# Substitutions in a nanobody against a Devosia PIN-domain protein

The target is a predicted nucleic-acid-binding protein from Devosia that contains a PIN domain.

Target sequence: MLGVDTNILVRFLADDDPVQTPLAIRLVGQEANHPYYVGLVVMAETYTVLTRVKKFPADRVISALRMVLRSDVFVVEDADIVREGLEDCERLGCGLADAIIARSHVARGCRATATFDIRAQRLDAMIAVEDCL

Starting nanobody, numbered sequentially rather than by an antibody scheme: QVQLVETGGGLVQAGGSLRLSCAASGNISGIFTMGWFRQAPGKQRELVAAINVLLIEKYADSVKGRFTISRDNTKGSVYLQMNSLKPEDTAVYYCAASSGSRTYGGYDYWGRGTQVTVSS

A model of the two together, with the target as the first chain:
């Protein structure tokens, strides 16, 4: 099984590079390699790049990543955590990386995750450092 | 398997408008790109417009500003609003979809087409 890096997924979804996007499309379309593995880090990074660097609206990025989760072309690490994390992004306006951190820590028995990030604190399982002291 | 069905074709006078619809059925969960192609008699099939899951739109130069593609990712439906139609737009219009396969120019699934005729 072959994995794909963040830049492959970004080129494929964003269609933003006249040299690399055609290669990414060719790779994704090779049925002999299906499914491609997509790690948790790659999903989080892809959300950040598409929303922050490429400036796509969050609702479009959420919709696109839901298609990645549903597709037979890809297999996503901890798909339920990612799916729930995308719901958090939609409901709370947080980043996917923060949602994955919060949910994966709870799944491992953490009661919460301490953070300095005010935006991340919109997540129930993210708490201010000052509240842990 | 995905099946694509086009509707909305017909006869229209130059300067008029038509809206084409494409309904997808079957396993639509893996469709990343959808598009419209057209083929006039004696000519090669050409891309008219395409739209991906991020709703990035691409248009042939000949239709920019007159045609608008749109998509419903949940339903797998794609639409083509055609305004300011010209006789040279006369063609069979085909809906196409890609699951990431490279077959047939990168589109795996094709509808049977709908005729658009623009009279002067």

All structures and binding outcomes here are computational predictions, and none comes from an experiment.

## Variant 1

Would p.Ser29Thr + p.Leu54Phe + p.Ile56Leu + p.Ser101Pro be a gain or a loss for predicted binding?

Result: A large loss. In the parent sequence, Leu54 of CDR2 nestles among target Leu13, Ala14, Leu50, Phe56, Arg60, Val61 and Ala64. Phenylalanine may be too bulky for this mostly hydrophobic pocket, but the variant has no reliable modelled pose, and any of its substitutions could contribute.

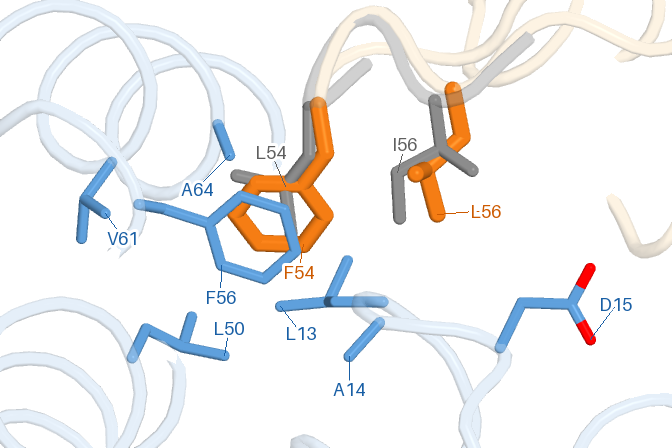
Binder p.Leu54Phe + p.Ile56Leu, with old side chains gray and new ones orange, near target Leu13, Ala14 and Phe56 in blue. Throughout, dashed lines are the polar contacts of just the one model drawn; the text goes by what most predictions agree on, which may be fewer bonds.

## Variant 2

Suppose p.Asn27Gly + p.Phe32Leu + p.Leu54Val + p.Ser101Asn were present. Would the nanobody be a poorer predicted binder?

Result: Yes, a far poorer one. Binder Phe32, in CDR1, normally rests against target Phe12, Leu13, Met67, Val68, Ser71 and Phe74. Shrinking both it and binder Leu54 plausibly loosens the hydrophobic packing, although the new complex is too uncertain to show this.

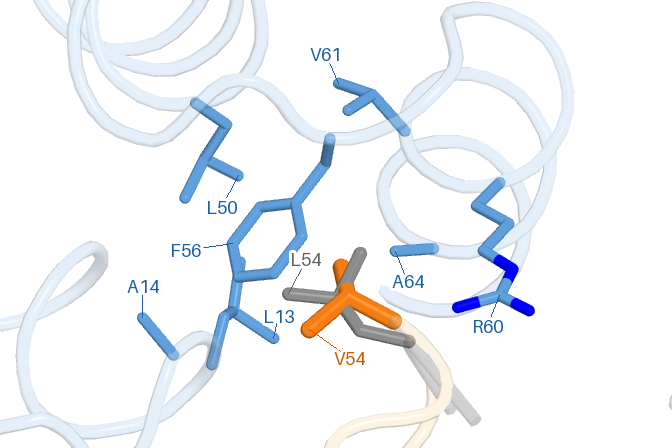
Binder p.Leu54Val among target Leu13, Leu50, Phe56 and Val61.

## Variant 3

Is the p.Gly30Val + p.Leu54Phe + p.Gly100Ser + p.Arg102Lys variant predicted to bind more tightly than the parent sequence?

Result: No, far less tightly. In the parent, Gly30 (CDR1) and Gly100 (CDR3) only graze the target, while Arg102 (CDR3) lies against target Ile25. The variant cannot be placed reliably. Binder Phe54 is again a suspect, though it is not tested alone.

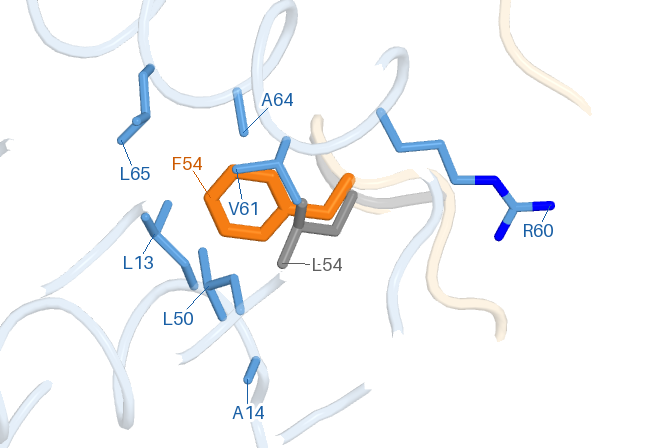
Binder p.Leu54Phe, overlaid on the parent's pose, with target Leu13, Leu50, Val61 and Leu65.

## Variant 4

Would p.Leu54Val alone be a gain or a loss for computed binding?

Result: A large loss. This substitution is enough to leave the nanobody without a credible pose. Valine is hydrophobic like leucine, but it is shorter and branches nearer the backbone, so it probably cannot fill the pocket.

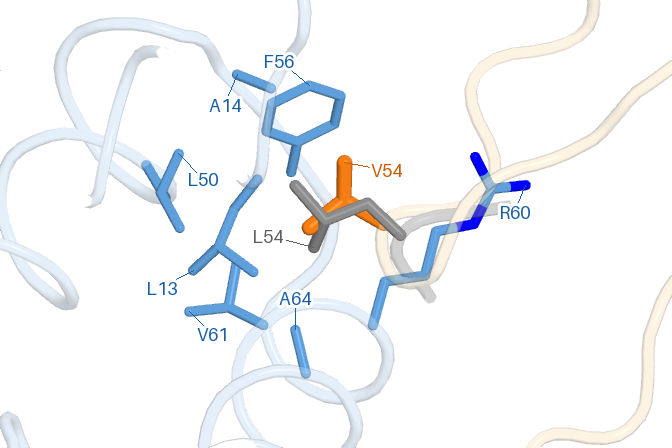
Binder p.Leu54Val surrounded by target Leu13, Leu50, Phe56, Val61 and Ala64.

## Variant 5

Suppose p.Phe32Tyr were present. Would predicted binding be poorer?

Result: Yes, poorer. Binder Tyr32 keeps target Phe12 but gives up Leu13, Met67, Val68, Ser71 and Phe74. The added hydroxyl is probably costly to bury in such a nonpolar patch.

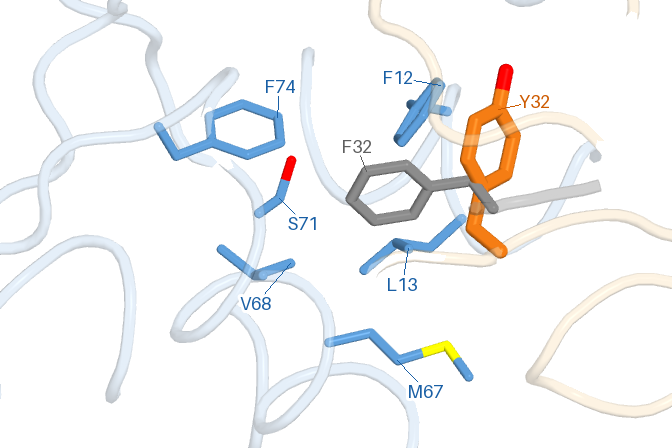
Binder p.Phe32Tyr beside target Phe12, Met67 and Phe74.

## Variant 6

Is the p.Ser29Asp + p.Asn52His + p.Leu54Met + p.Gly100Phe variant expected to bind more tightly than the parent sequence?

Result: No, less tightly. In CDR2, His52 keeps asparagine's hydrogen bond to the target backbone at Leu13 and adds another at Phe12, a residue that binder Phe100 also reaches. However, binder Met54 loses target Ala14 and Leu50, and binder Phe32 loses target Met67, Val68 and Ser71. The new contacts apparently do not repay the lost packing.

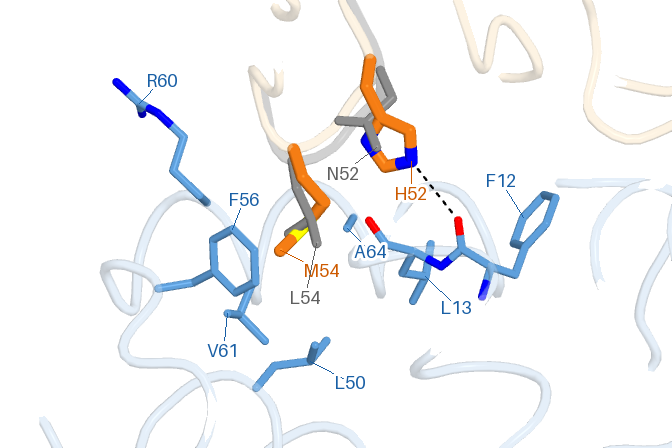
Binder p.Asn52His + p.Leu54Met near target Phe12, Leu13 and Phe56.

## Variant 7

Would p.Gly30Asn + p.Leu55Gly + p.Gly100Ser + p.Ser101Gly be a gain or a loss for predicted binding?

Result: A gain, and this variant becomes the parent sequence. Where glycine merely brushed target Ser71, binder Asn30 hydrogen-bonds to target Ser71 and Asp72, including the Asp72 backbone. In CDR2, Gly55 gives up leucine's packing against target Arg60, while CDR3 positions 100 and 101 stay in light contact. An amide facing a polar loop is a plausible source of the gain, but no variant isolates it.

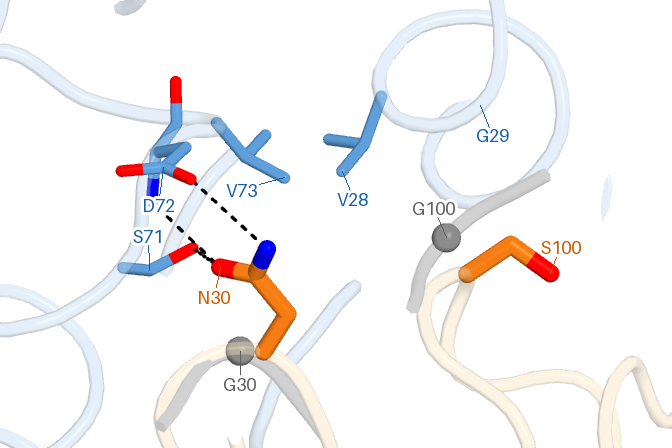
Binder p.Gly30Asn + p.Gly100Ser with target Gly29, Ser71 and Asp72.

## Variant 8

Suppose p.Ile56Val were added. Would the nanobody be a poorer predicted binder?

Result: No, a better one, and the substitution joins the parent sequence. Val56, in CDR2, meets target Ala14 and Phe56 just as isoleucine does. Elsewhere, the binder's framework Asn73 gains contact with target Met67. The smaller side chain may let the nanobody settle differently, but its own contacts do not explain the gain.

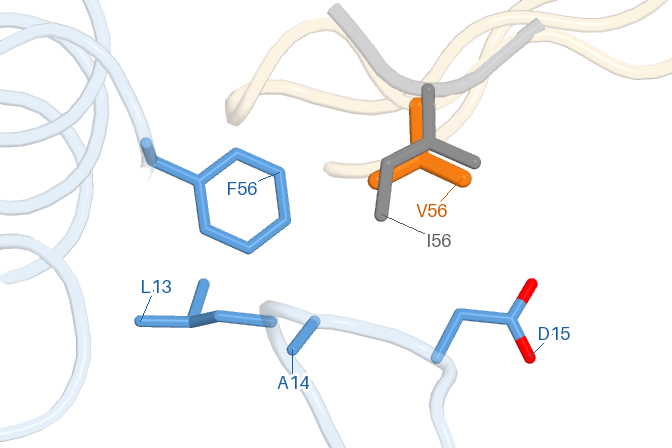
Binder p.Ile56Val next to target Ala14 and Phe56.

## Variant 9

Is the p.Phe32Val variant predicted to bind more tightly than the parent sequence?

Result: No, far less tightly. The parent's Phe32 now contacts target Phe12, Met67, Ser71 and Phe74, whereas valine reaches only Met67. Binder Asn30 also loses its hydrogen bonds to target Ser71 and the Asp72 backbone, suggesting that the ring helps position CDR1.

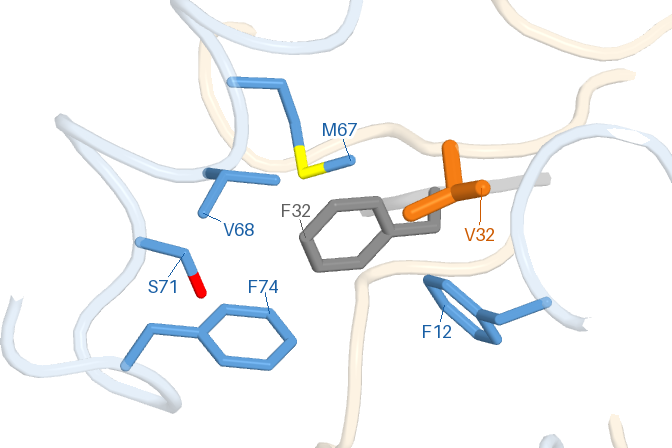
Binder p.Phe32Val facing target Phe12, Met67, Ser71 and Phe74.

## Variant 10

Would p.Gly55Leu + p.Ser100Asp + p.Gly101Ile + p.Tyr104Leu be a gain or a loss for modelled binding?

Result: A large loss. In CDR3, Ile101 reaches target Phe12, Met67, Val68 and Phe74, and Leu104 trades target Pro22 for Phe12 and Ile25. The nanobody shifts, breaking its Asn30 hydrogen bonds to target Ser71 and the Asp72 backbone.

The parent's Ser100 now has a backbone hydrogen bond to target Gly29. Aspartate instead bonds to target Ser71 and lies near target Asp72, where charge repulsion may add to the cost.

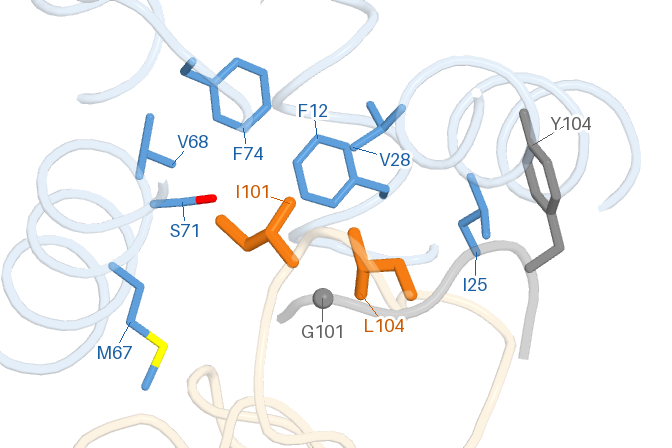
Binder p.Gly101Ile + p.Tyr104Leu near target Phe12, Ile25 and Phe74, with the parent overlaid on the new pose.

## Variant 11

Suppose p.Val56Thr + p.Arg102Leu + p.Thr103Leu + p.Tyr104Asp were present. Would computed binding be poorer?

Result: Yes, poorer. Binder Thr56 loses target Ala14 and only skims target Phe56, while binder Asp104 loses target Pro22. Binder Leu54 also parts from target Arg60. Placing polar groups at packing positions may outweigh the additions in CDR3, where Leu102 meets target Ile25 and the Leu103 backbone bonds to target Asp15.

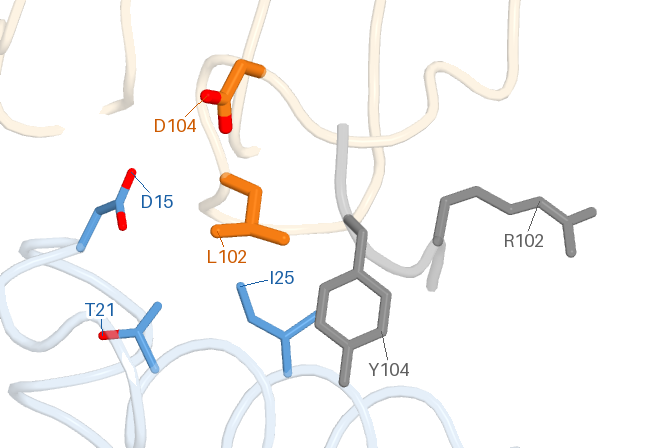
Binder p.Arg102Leu + p.Tyr104Asp near target Asp15, Thr21 and Ile25, with the parent overlaid on the new pose.

## Variant 12

Is the p.Val53Tyr + p.Gly55Asn + p.Ser100Tyr + p.Tyr104Thr variant expected to bind more tightly than the parent sequence?

Result: No, far less tightly. In CDR2, Tyr53 keeps valine's contacts with target Ala64 and Met67, adding Ser63 and a hydrogen bond to Arg70. Binder Tyr100 gains target Phe12 and Ile25. Meanwhile, binder Thr104, Ser29 and Asn73 lose target Pro22, Arg70 and Met67, respectively. These mixed changes do not explain so large a drop.

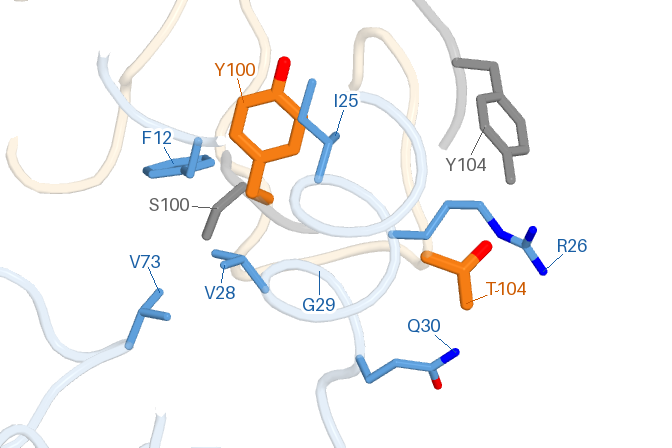
Binder p.Ser100Tyr + p.Tyr104Thr with target Phe12, Ile25 and Gly29.

## Variant 13

Would p.Gly101Leu be a gain or a loss for predicted binding?

Result: Neither one, so the parent keeps glycine. Leucine turns a glancing contact with target Gly29 into packing against target Phe12, Val68 and Phe74. The nanobody moves, however, and its Asn30 exchanges hydrogen bonds to target Ser71 and the Asp72 backbone for bonding to Arg70. Gains and losses seem to cancel.

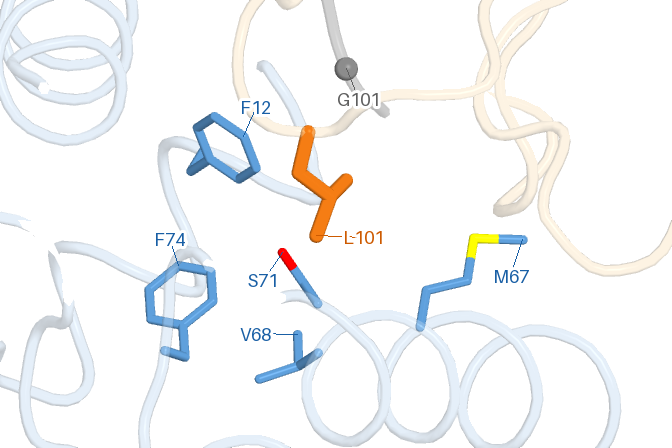
Binder p.Gly101Leu near target Phe12, Val68 and Phe74, with the parent overlaid on the new pose.

## Variant 14

Suppose p.Phe32Asp were present. Would the nanobody be a poorer predicted binder?

Result: Yes, a far poorer one. Of the ring's partners, aspartate retains only target Met67, and binder Asn30 again lets go of target Ser71 and the Asp72 backbone. A short, charged side chain probably leaves this hydrophobic patch uncovered while paying to shed its water.

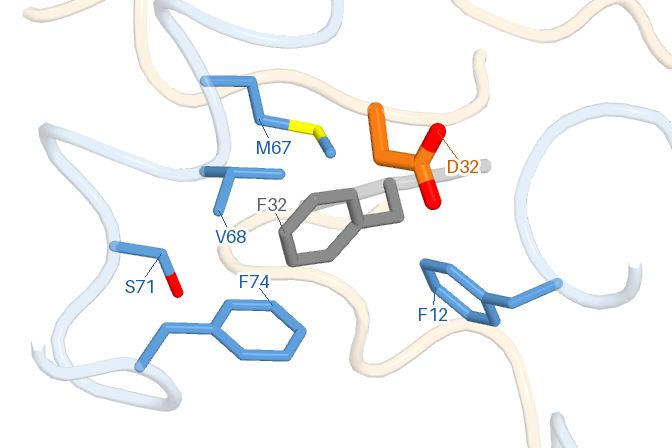
Binder p.Phe32Asp opposite target Phe12, Met67 and Phe74.

## Variant 15

Is the p.Phe32Met variant predicted to bind more tightly than the parent sequence?

Result: No, less tightly. Methionine contacts target Phe12, Leu13 and Met67 but misses Ser71 and Phe74, and binder Asn30 loses its bond to the target Asp72 backbone. The loss is milder than with valine or aspartate, suggesting that hydrophobic bulk helps but a flat, nonpolar ring fits better.

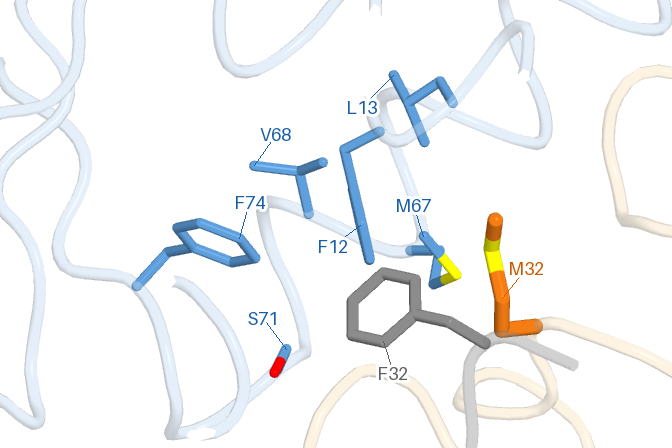
Binder p.Phe32Met among target Phe12, Leu13, Met67 and Phe74.

## Variant 16

Would p.Ser29Asn + p.Val53Leu + p.Gly55Arg + p.Thr103Gln be a gain or a loss for computed binding?

Result: Neither one, and the parent sequence stands. Asn29 in CDR1 keeps serine's contact with target Arg70, and binder Leu53 adds target Leu13. Binder Arg55 lies against target Arg60, where like charges may offset the packing. Binder Phe32 swaps target Met67 for Val28 and Val73.

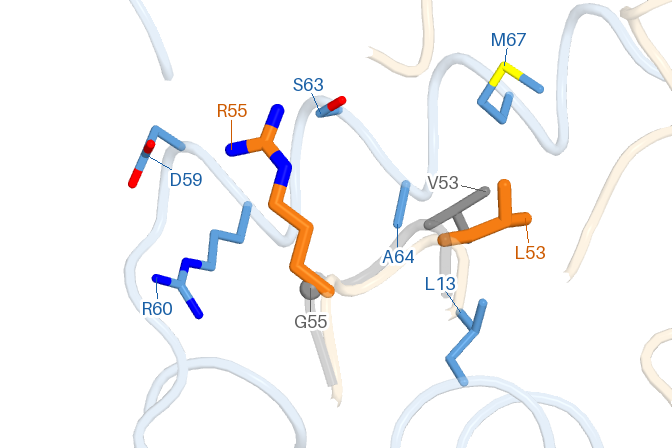
Binder p.Val53Leu + p.Gly55Arg beside target Leu13, Arg60, Ala64 and Met67.

## Variant 17

Suppose p.Asn27Gly were present. Would predicted binding be poorer?

Result: No, about as good as before, and the substitution is not carried forward. Asn27 in CDR1 only brushes target Asp72, and glycine makes no lasting contact, though binder Asn30 gains packing against that aspartate. Position 27 appears to contribute little.

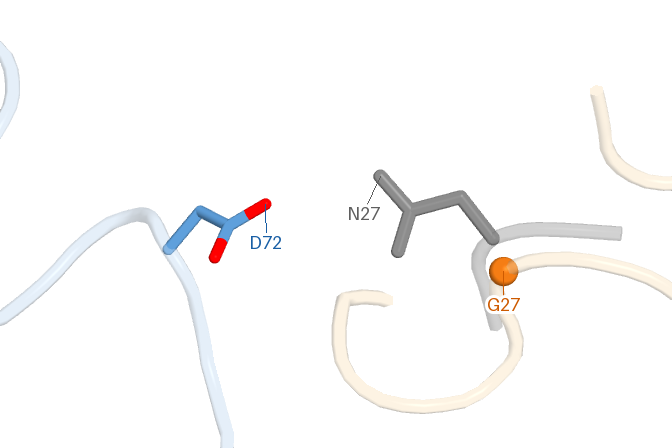
Binder p.Asn27Gly near target Asp72.

## Variant 18

Is the p.Gly101Asn variant expected to bind more tightly than the parent sequence?

Result: No, less tightly. Unlike glycine, binder Asn101 rests on target Phe12 and hydrogen-bonds to the target backbone at Phe12 and Leu13. Yet binder Phe32 loses target Met67, and binder Val56 loses target Ala14. The new bonds may not cover the cost of desolvating an amide and disturbing existing packing.

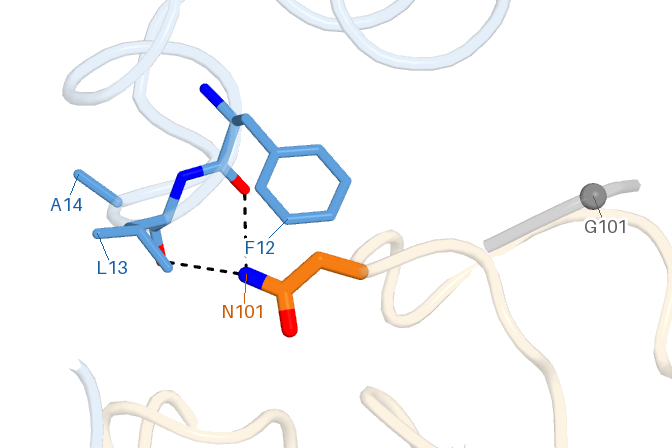
Binder p.Gly101Asn near target Phe12, Leu13 and Ala14, with the parent overlaid on the new pose.

## The final design

The best design is variant 8, which carries p.Gly30Asn + p.Leu55Gly + p.Ile56Val + p.Gly100Ser + p.Ser101Gly. It is predicted to bind far better than the starting nanobody, and its interface is modelled with moderate confidence.

Final sequence: QVQLVETGGGLVQAGGSLRLSCAASGNISNIFTMGWFRQAPGKQRELVAAINVLGVEKYADSVKGRFTISRDNTKGSVYLQMNSLKPEDTAVYYCAASSSGRTYGGYDYWGRGTQVTVSS

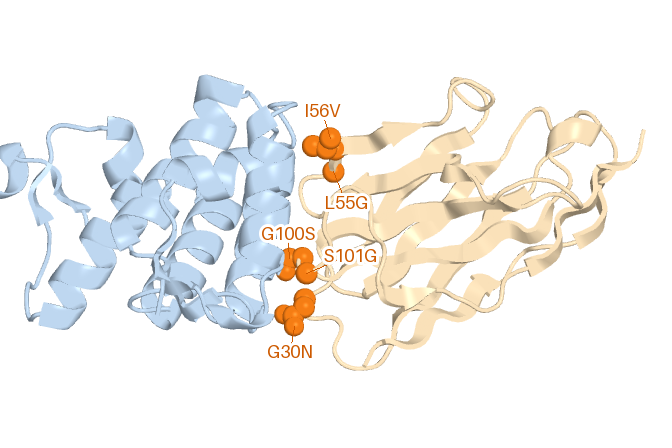
The final complex, with the target pale blue, the binder pale orange and side chains that differ from the start as orange spheres.

## What this target wants from a binder

The predictions favor hydrophobic anchors of the proper shape at binder positions 32 and 54. Phe32 covers the patch around target Phe12, Met67 and Phe74, where tyrosine and methionine do worse, and valine and aspartate far worse. Leu54 fills the pocket lined by target Leu13, Leu50, Phe56 and Val61. Valine there causes a large predicted loss, and variants that include phenylalanine or methionine there also fall behind.

Beside the anchors, the predictions favor modest aliphatic side chains at binder positions 53 and 56, with valine preferred to isoleucine at 56. Polar contacts complete the favored interface: binder Asn30 with target Ser71 and Asp72, binder Asn52 with the target Leu13 backbone, binder Asn73 with target Ser63, and a salt bridge from binder Lys58 to target Asp15. CDR3 contributes Ser100 at the target Gly29 backbone and Tyr104 against target Pro22. None of these supporting polar or CDR3 contacts is tested alone.

The predictions argue against shrinking the anchors or making them polar, and more tentatively against placing an acid near target Asp72. They also show no benefit from enlarging binder Gly101, where new contacts come at the expense of existing ones.